User: What is the target?

Expert: It is an L25 domain-containing protein from Actinomycetes, related to bL25 of the large ribosomal subunit. The sequence may cover just one domain.

User: Here are the target and the starting nanobody.

Target: MATHKLEAAARTGFGKGAARKLRRAERVPAVIYGPGIEPVHISLPGQETFLLLREPGVTFEISIDGADAVVVAPKQVQRDPITGFLEHVDLMPVKGE

Nanobody: QVQLQESGGGLEQPGGSLRLSCATSGVISSFLVVGWYRQAPGKQRELVATFPRKEPTAYADFVEGRFTISRDNAKNTVYLQMNGLRPEDTAVYYCHALEVNKRANRFGHYWGQGTQVTVSS

The predicted pose of the binder on its target:
């Protein structure tokens, strides 16, 4: 199981128009959630995230806007059925720190 | 634990102005996001404005340029300047802060108790 560092940005816009603008800027919208916690909405670098998601069992050490990192695992990945590009990534903090 | 305390609400006429303040017990510049939400009776709580750590400030569409979020790092305070008030702005306004808890590998969401804003019709 490999852990890779990713730099994320807090999201400031939502909805289809905001998500489309992110993807045109080569970023992918994502959400970090889990039991008993409110969702945290972010964007990830699209190409780097796409390539890393090919690795089975990958986890990410995510720094949002330069803050201390949170380690997460992908839970669901949505892809454009025609192009295969990432549309959205669901992430969950891992236990065992 | 971080504590948030809103103030500055009150009764205003349509077209009037109010400035909301939210004092924080934490270091405001260390939060990922600070922001304002509102909840009218019988409605769900909705986002009004956000001030992320490094991203631009953002506003809900209904703000239509009437409100401005700002912060004062030295005072650990976030503000919402509300101009052009309308009766539909009537709600309890809540301050929100989001932080990272690295030791717990989790996020912390903090909410104030709210301040009432009432705009007469």
């Amino acid at each position: 199981m490999a852990t890779h560092k990713l730099e994320a940005a807090a999201r400031t816009g939502f909805g289809k128009g905001a998500a489309r603008k992110l993807r045109r800027a080569e970023r992918v919208p994502a959400v970090i959630y889990g039991p008993g916690i409110e969702p945290v909405h972010i964007s990830l670098p699209g190409q780097e995230t796409f390539l890393l998601l090919r690795e089975p069992g990958v986890t990410f050490e995510i720094s949002i806007d330069g803050a201390d990192a949170v380690v997460v695992a992908p839970k669901q990945v949505q892809r454009d059925p025609i192009t295969g590009f990432l549309e959205h990534v669901d992430l969950m903090p891992v236990k065992g720190e | 634990q971080v504590q948030l305390q809103e103030s500055g609400g009150g009764l205003e006429q349509p077209g009037g102005s109010l400035r909301l303040s939210c004092a924080t017990s934490g270091v405001i510049s260390s939060f990922l996001v600070v922001g304002w939400y509102r909840q009218a009776p019988g409605k769900q709580r909705e986002l009004v404005a956000t001030f992320p750590r490094k991203e631009p400030t953002a506003y809900a569409d209904f703000v239509e340029g009437r409100f401005t979020i700002s912060r004062d790092n030295a005072k650990n305070t976030v503000y919402l300047q509300m101009n052009g008030l309308r009766p539909e702005d009537t709600a309890v306004y809540y301050c929100h802060a989001l932080e990272v808890n690295k030791r717990a590998n989790r996020f912390g969401h903090y909410w104030g108790q709210g301040t009432q804003v009432t705009v007469s019709s």

Where is the site?

Expert: It spans target strand residues, including Ala10, Ile32, Val40, Ile64, Val70, Val71 and Pro93, and loops carrying Thr12, Glu38, Asp65 and Asp68. Numbering is sequential along each chain and follows no antibody scheme. All structures and binding effects discussed here are computed, not measured.

User: The first trial makes two swaps in the nanobody, E55Q in CDR2 and F107V in CDR3. What happens?

Expert: The pair is predicted to strengthen binding and becomes the working design. Glu55 sits near target Asp65, a like charge, whereas neutral Gln55 hydrogen-bonds to it and to the target's Ala10 backbone. Val107 keeps Phe107's contact with target Val40 and Val70 but loses Ile32 and Ile64. Relief of repulsion plausibly helps, though neither swap is tested alone.

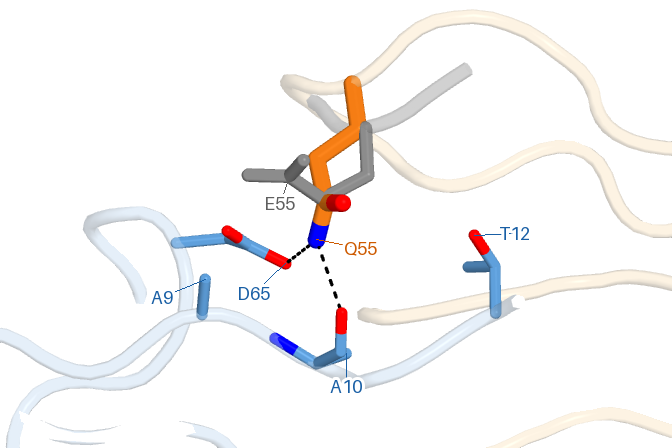
E55Q near target Ala10, Thr12 and Asp65, with the old side chain gray, the new one orange and target residues blue. In every panel, a dashed line is a polar contact in that particular model; the discussion ignores those that don't recur across predictions.

User: What about R53K in CDR2?

Expert: It is expected to reduce affinity, so Arg53 stays. Arginine lies against target Asp65 and Ala67 and hydrogen-bonds to the Asp65 backbone, while lysine only grazes Asp65. Both are positive, so arginine's reach and broad guanidinium group probably matter beyond charge.

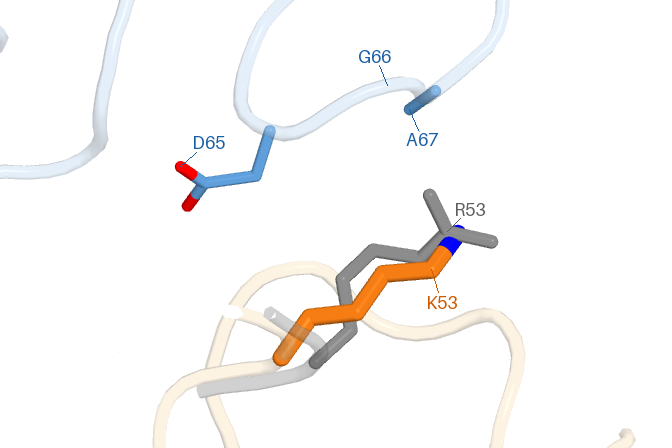
R53K beside target Asp65, Gly66 and Ala67.

User: And T50S in CDR2 with V107L?

Expert: The calculation strongly disfavors them, and both are dropped. Position 50 only brushes target Thr12 either way. Leu107 keeps target Val40 but trades Val70 for Ile32. Elsewhere, binder Gln55 loses its hydrogen bond to target Ala10, and binder Trp111 its bond to target Glu38. Either swap could be responsible.

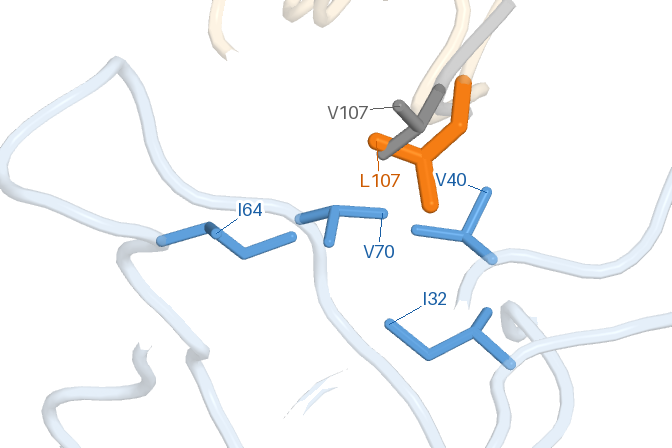
V107L among target Ile32, Val40, Ile64 and Val70.

User: How do V33Y in CDR1 and H109R in CDR3 fare?

Expert: They are predicted to weaken binding greatly and are not kept. Tyr33 makes fuller contact with target Ala10 than valine does. However, His109 rests against target Glu38 and hydrogen-bonds to the Pro39 backbone, and Arg109 merely skims both, despite a charge complementary to Glu38. Binder Arg53 also loses its backbone bond to target Asp65.

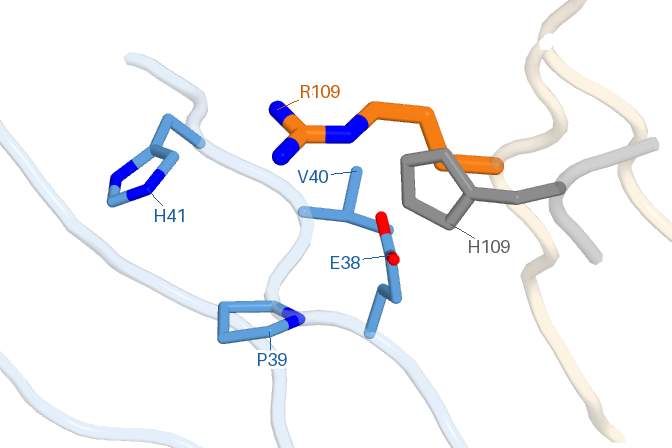
H109R near target Glu38, Pro39, Val40 and His41.

User: What if R53Y comes with N105Y in CDR3?

Expert: Expected affinity drops steeply, and the working design stands. The complex cannot be placed reliably, so the new contacts are unknown. The swaps remove Arg53 and Asn105, which hydrogen-bond to the target backbone, the latter at Val71 and Val94. Bulky rings may be poor substitutes.

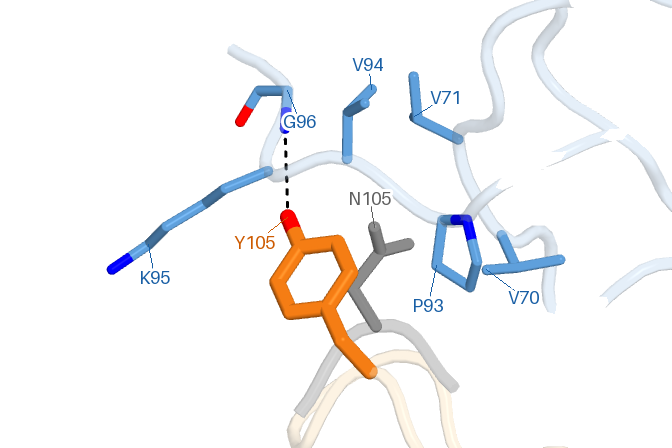
N105Y with target Val70, Val71 and Pro93 through Gly96.

User: What comes of T50K, R53N and A58G in CDR2, plus V107L?

Expert: This set is heavily disfavored by the calculation and is discarded. Again there is no dependable pose. Thr50 and Ala58 have only glancing contact with target Thr12 beforehand. Losing Arg53 may contribute, as even lysine falls short there, but the effects cannot be separated.

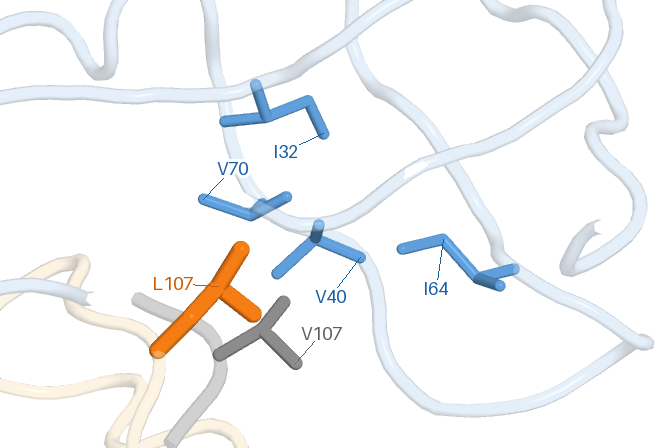
V107L with target Ile32, Val40, Ile64 and Val70.

User: And A58Q with E99V in CDR3?

Expert: Together they are predicted to boost binding, and both are carried forward. The longer Gln58 reaches target Phe14, where alanine only brushes Thr12. Position 99 has no lasting target contact as either residue. Removing its charge near an acidic site might help, but the contacts do not show that.

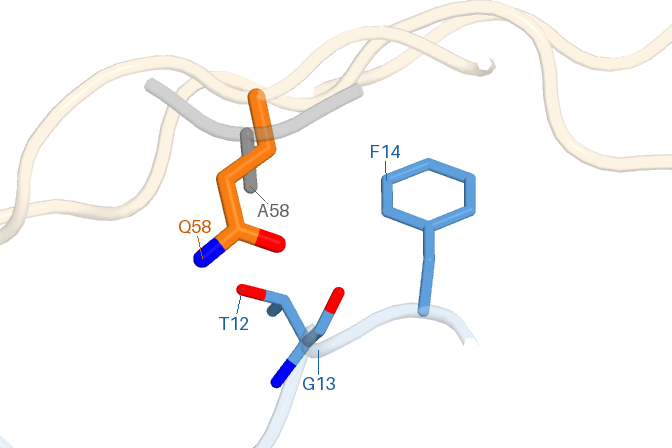
A58Q beside target Thr12, Gly13 and Phe14.

User: What does L32I do in the binder's CDR1?

Expert: It is expected to enhance affinity and joins the working design. Both side chains lie against target Ile64, while binder Gln55 regains close contact with target Asp65. Isoleucine branches nearer the backbone and may settle the loop differently, though the contacts explain little.

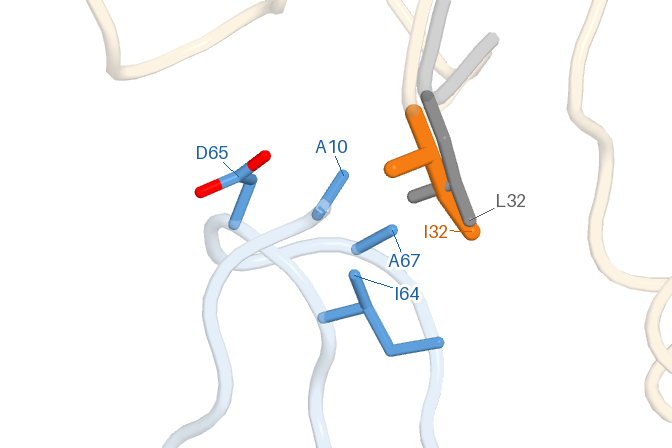
L32I near target Ala10, Ile64, Asp65 and Ala67.

User: How about L98Y in CDR3?

Expert: Predicted binding weakens sharply, so Leu98 remains. Leucine nestles against target Val40, whereas tyrosine makes only faint contact with Val40 and Arg11. A large, rigid ring probably fits this spot less well than a branched aliphatic chain.

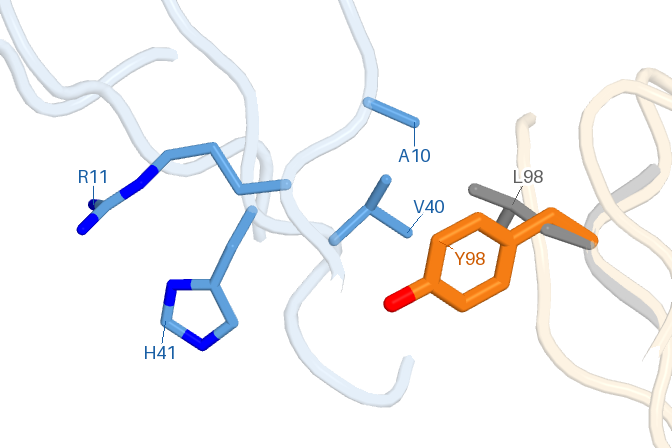
L98Y near target Ala10, Arg11, Val40 and His41.

User: What about V33M, with P52I and T57I in CDR2 and R106L in CDR3?

Expert: The calculation favors the combination, which becomes the working design. Met33 lies against target Ala10 and Thr12, which valine only grazes. Leu106 gives up arginine's hydrogen bond to the target's Pro35 backbone for nonpolar contact with Pro93. Position 52 remains marginal, and 57 has no steady contact. Binder Val107 also gains target Ile64. Broader hydrophobic contact may explain the gain, but no one swap can be credited.

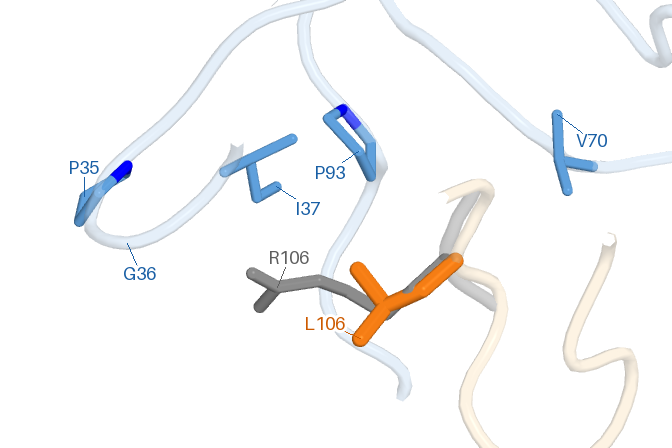
R106L near target Pro35, Ile37, Val70 and Pro93.

User: And Q58H with V107W?

Expert: They are predicted to diminish binding and are set aside. Gln58 now hydrogen-bonds to target Thr12, and histidine does likewise. Trp107 reaches target Ile37 but loses Ile64, and binder Asn105 loses its hold on target Val71. The large ring may displace that stretch of CDR3.

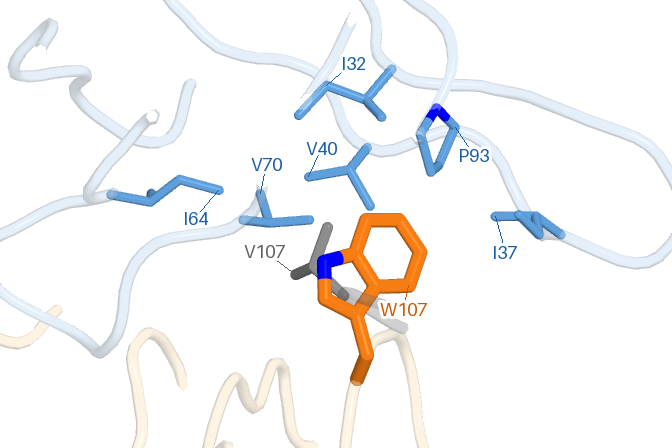
V107W among target Ile32, Ile37, Val40, Ile64, Val70 and Pro93.

User: What happens with Q58E and, in CDR3, V100T?

Expert: Expected affinity is about the same, so neither is adopted. Glu58 preserves the hydrogen bond to target Thr12. Thr100 keeps valine's contact with target Asp68 and adds a bond to its backbone, perhaps only replacing one with water.

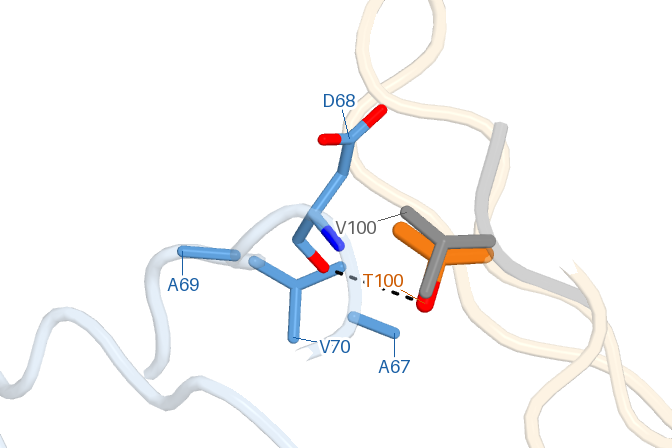
V100T beside target Ala67, Asp68, Ala69 and Val70.

User: What about M33S, N105Y, L106D and H109N together?

Expert: The set is expected to reduce affinity greatly and is not kept. Ser33 loses methionine's contacts with target Ala10 and Thr12, and Tyr105 loses the backbone bonds to target Val71 and Val94. Asp106 puts a charge against the target's nonpolar Pro93. Asn109 still bonds to the target's Pro39 backbone and adds Glu38's, so the other swaps seem likelier causes.

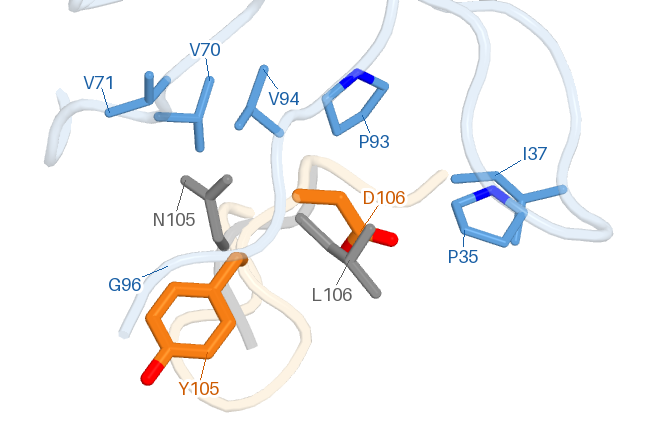
N105Y and L106D near target Val70, Val71, Pro93 and Val94.

User: And I52L with V100T?

Expert: Predicted binding is essentially unchanged, as is the working design. Leu52 meets target Thr12 more fully than isoleucine, and Thr100 again bonds to the target's Asp68 backbone. The added contacts bring no evident net benefit.

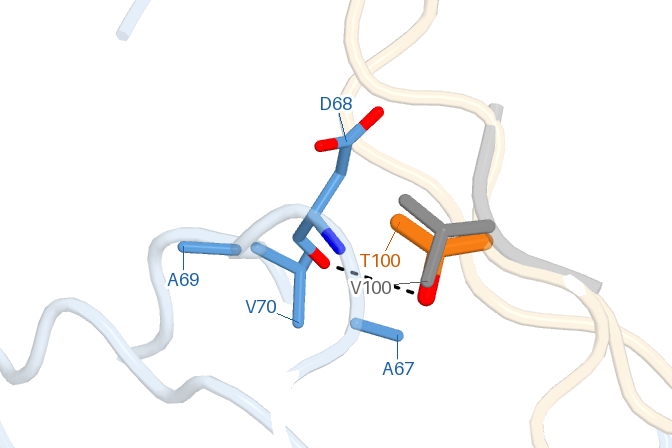
V100T with the target loop residues Ala67, Asp68 and Ala69.

User: What does Q58E do alone?

Expert: The calculation shows no real preference, and Gln58 stays. Both residues touch and hydrogen-bond to target Thr12, suggesting that this position tolerates a negative charge.

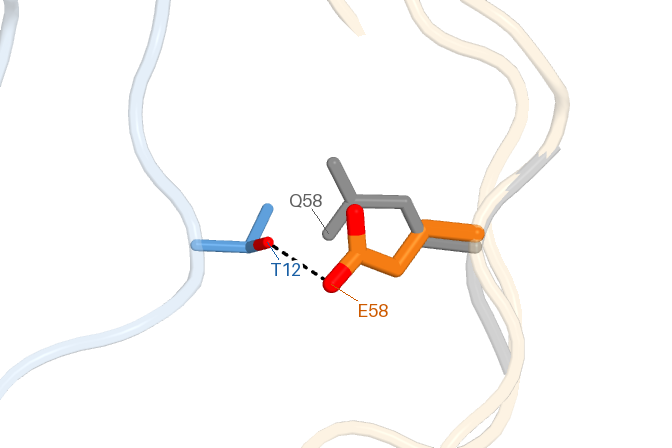
Q58E beside target Thr12.

User: How about I32L with T50R in the binder?

Expert: The pair is predicted to diminish binding sharply and is dropped. Leu32 keeps isoleucine's contacts with target Ile64 and Ala67. Arg50 brushes target Thr12, as threonine does, and also like-charged Arg11. Binder Met33 and Leu47 both lose target Thr12, so arginine may crowd them, though the swap also undoes the favored L32I.

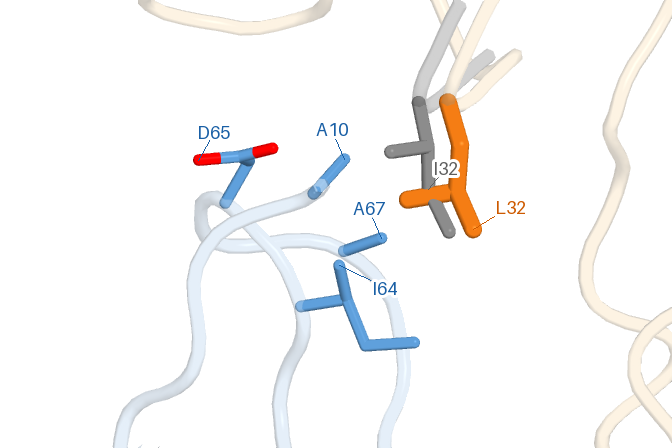
I32L near target Ala10, Ile64, Asp65 and Ala67.

User: And L98F?

Expert: It is strongly disfavored by the calculation, so leucine is retained. Phe98 keeps target Val40 and adds Ala10, but binder Val107 loses target Ile64. Since tyrosine also fares badly, the trouble is probably the ring's bulk or shape rather than a hydroxyl.

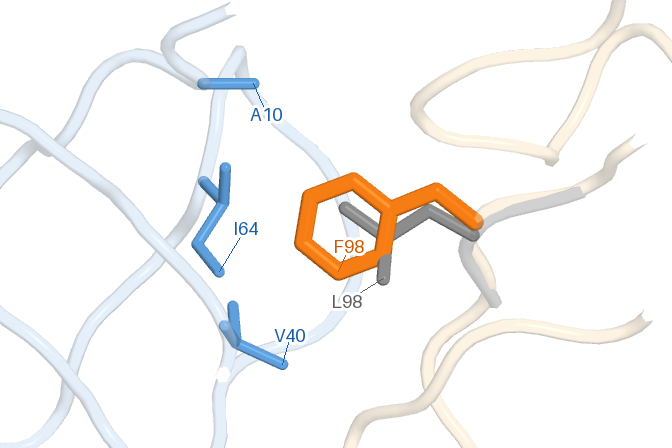
L98F among target Ala10, Val40 and Ile64.

User: What does V107D do?

Expert: It is predicted to weaken binding severely and is not adopted. Val107 sits among target Ile32, Val40, Ile64 and Val70, while aspartate holds no steady contact, probably because burying a charge there is costly. Binder Lys102 also loses target Asp68, and binder Asn105 loses target Val71.

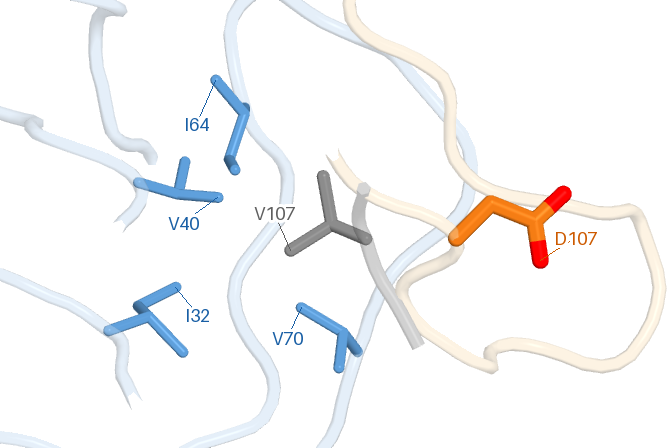
V107D among target Ile32, Val40, Ile64 and Val70.

User: Which design comes out best overall?

Expert: It is the one carrying L32I, V33M, P52I, E55Q, T57I, A58Q, E99V, R106L and F107V. It is predicted to bind far more strongly than the start, with a confidently modelled interface.

Final sequence: QVQLQESGGGLEQPGGSLRLSCATSGVISSFIMVGWYRQAPGKQRELVATFIRKQPIQYADFVEGRFTISRDNAKNTVYLQMNGLRPEDTAVYYCHALVVNKRANLVGHYWGQGTQVTVSS

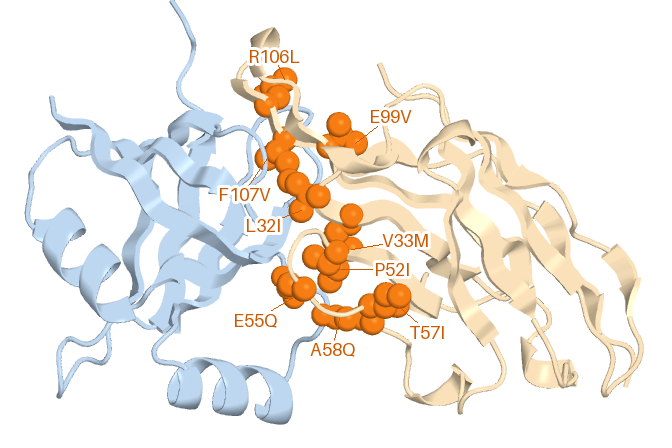
The final complex, with the target pale blue, the binder pale orange and side chains that differ from the start as orange spheres.

User: What does this target want from a binder?

Expert: The predictions favor an aliphatic center: binder Val107 in the target's Ile32, Val40, Ile64 and Val70 patch, Leu98 against target Val40, and binder Ile32 against target Ile64. Binder Met33 and Leu106 extend the nonpolar contact, though they arrive with other swaps.

Around that center, they favor well-placed hydrogen bonds. Binder Arg53 and neutral Gln55 engage target Asp65, binder Asn105 holds the target backbone at Val71 and Val94, and binder His109 meets target Glu38 and Pro39. Binder position 58 accepts glutamine or glutamate against target Thr12, and conservative swaps at 52 and 100 appear tolerated.

The clearest things to avoid are aromatic rings at binder position 98, aspartate at 107 and lysine at 53. Replacing Thr50, or putting tyrosine at 105 or leucine or tryptophan at 107, also looks unfavorable, though only combined swaps support that.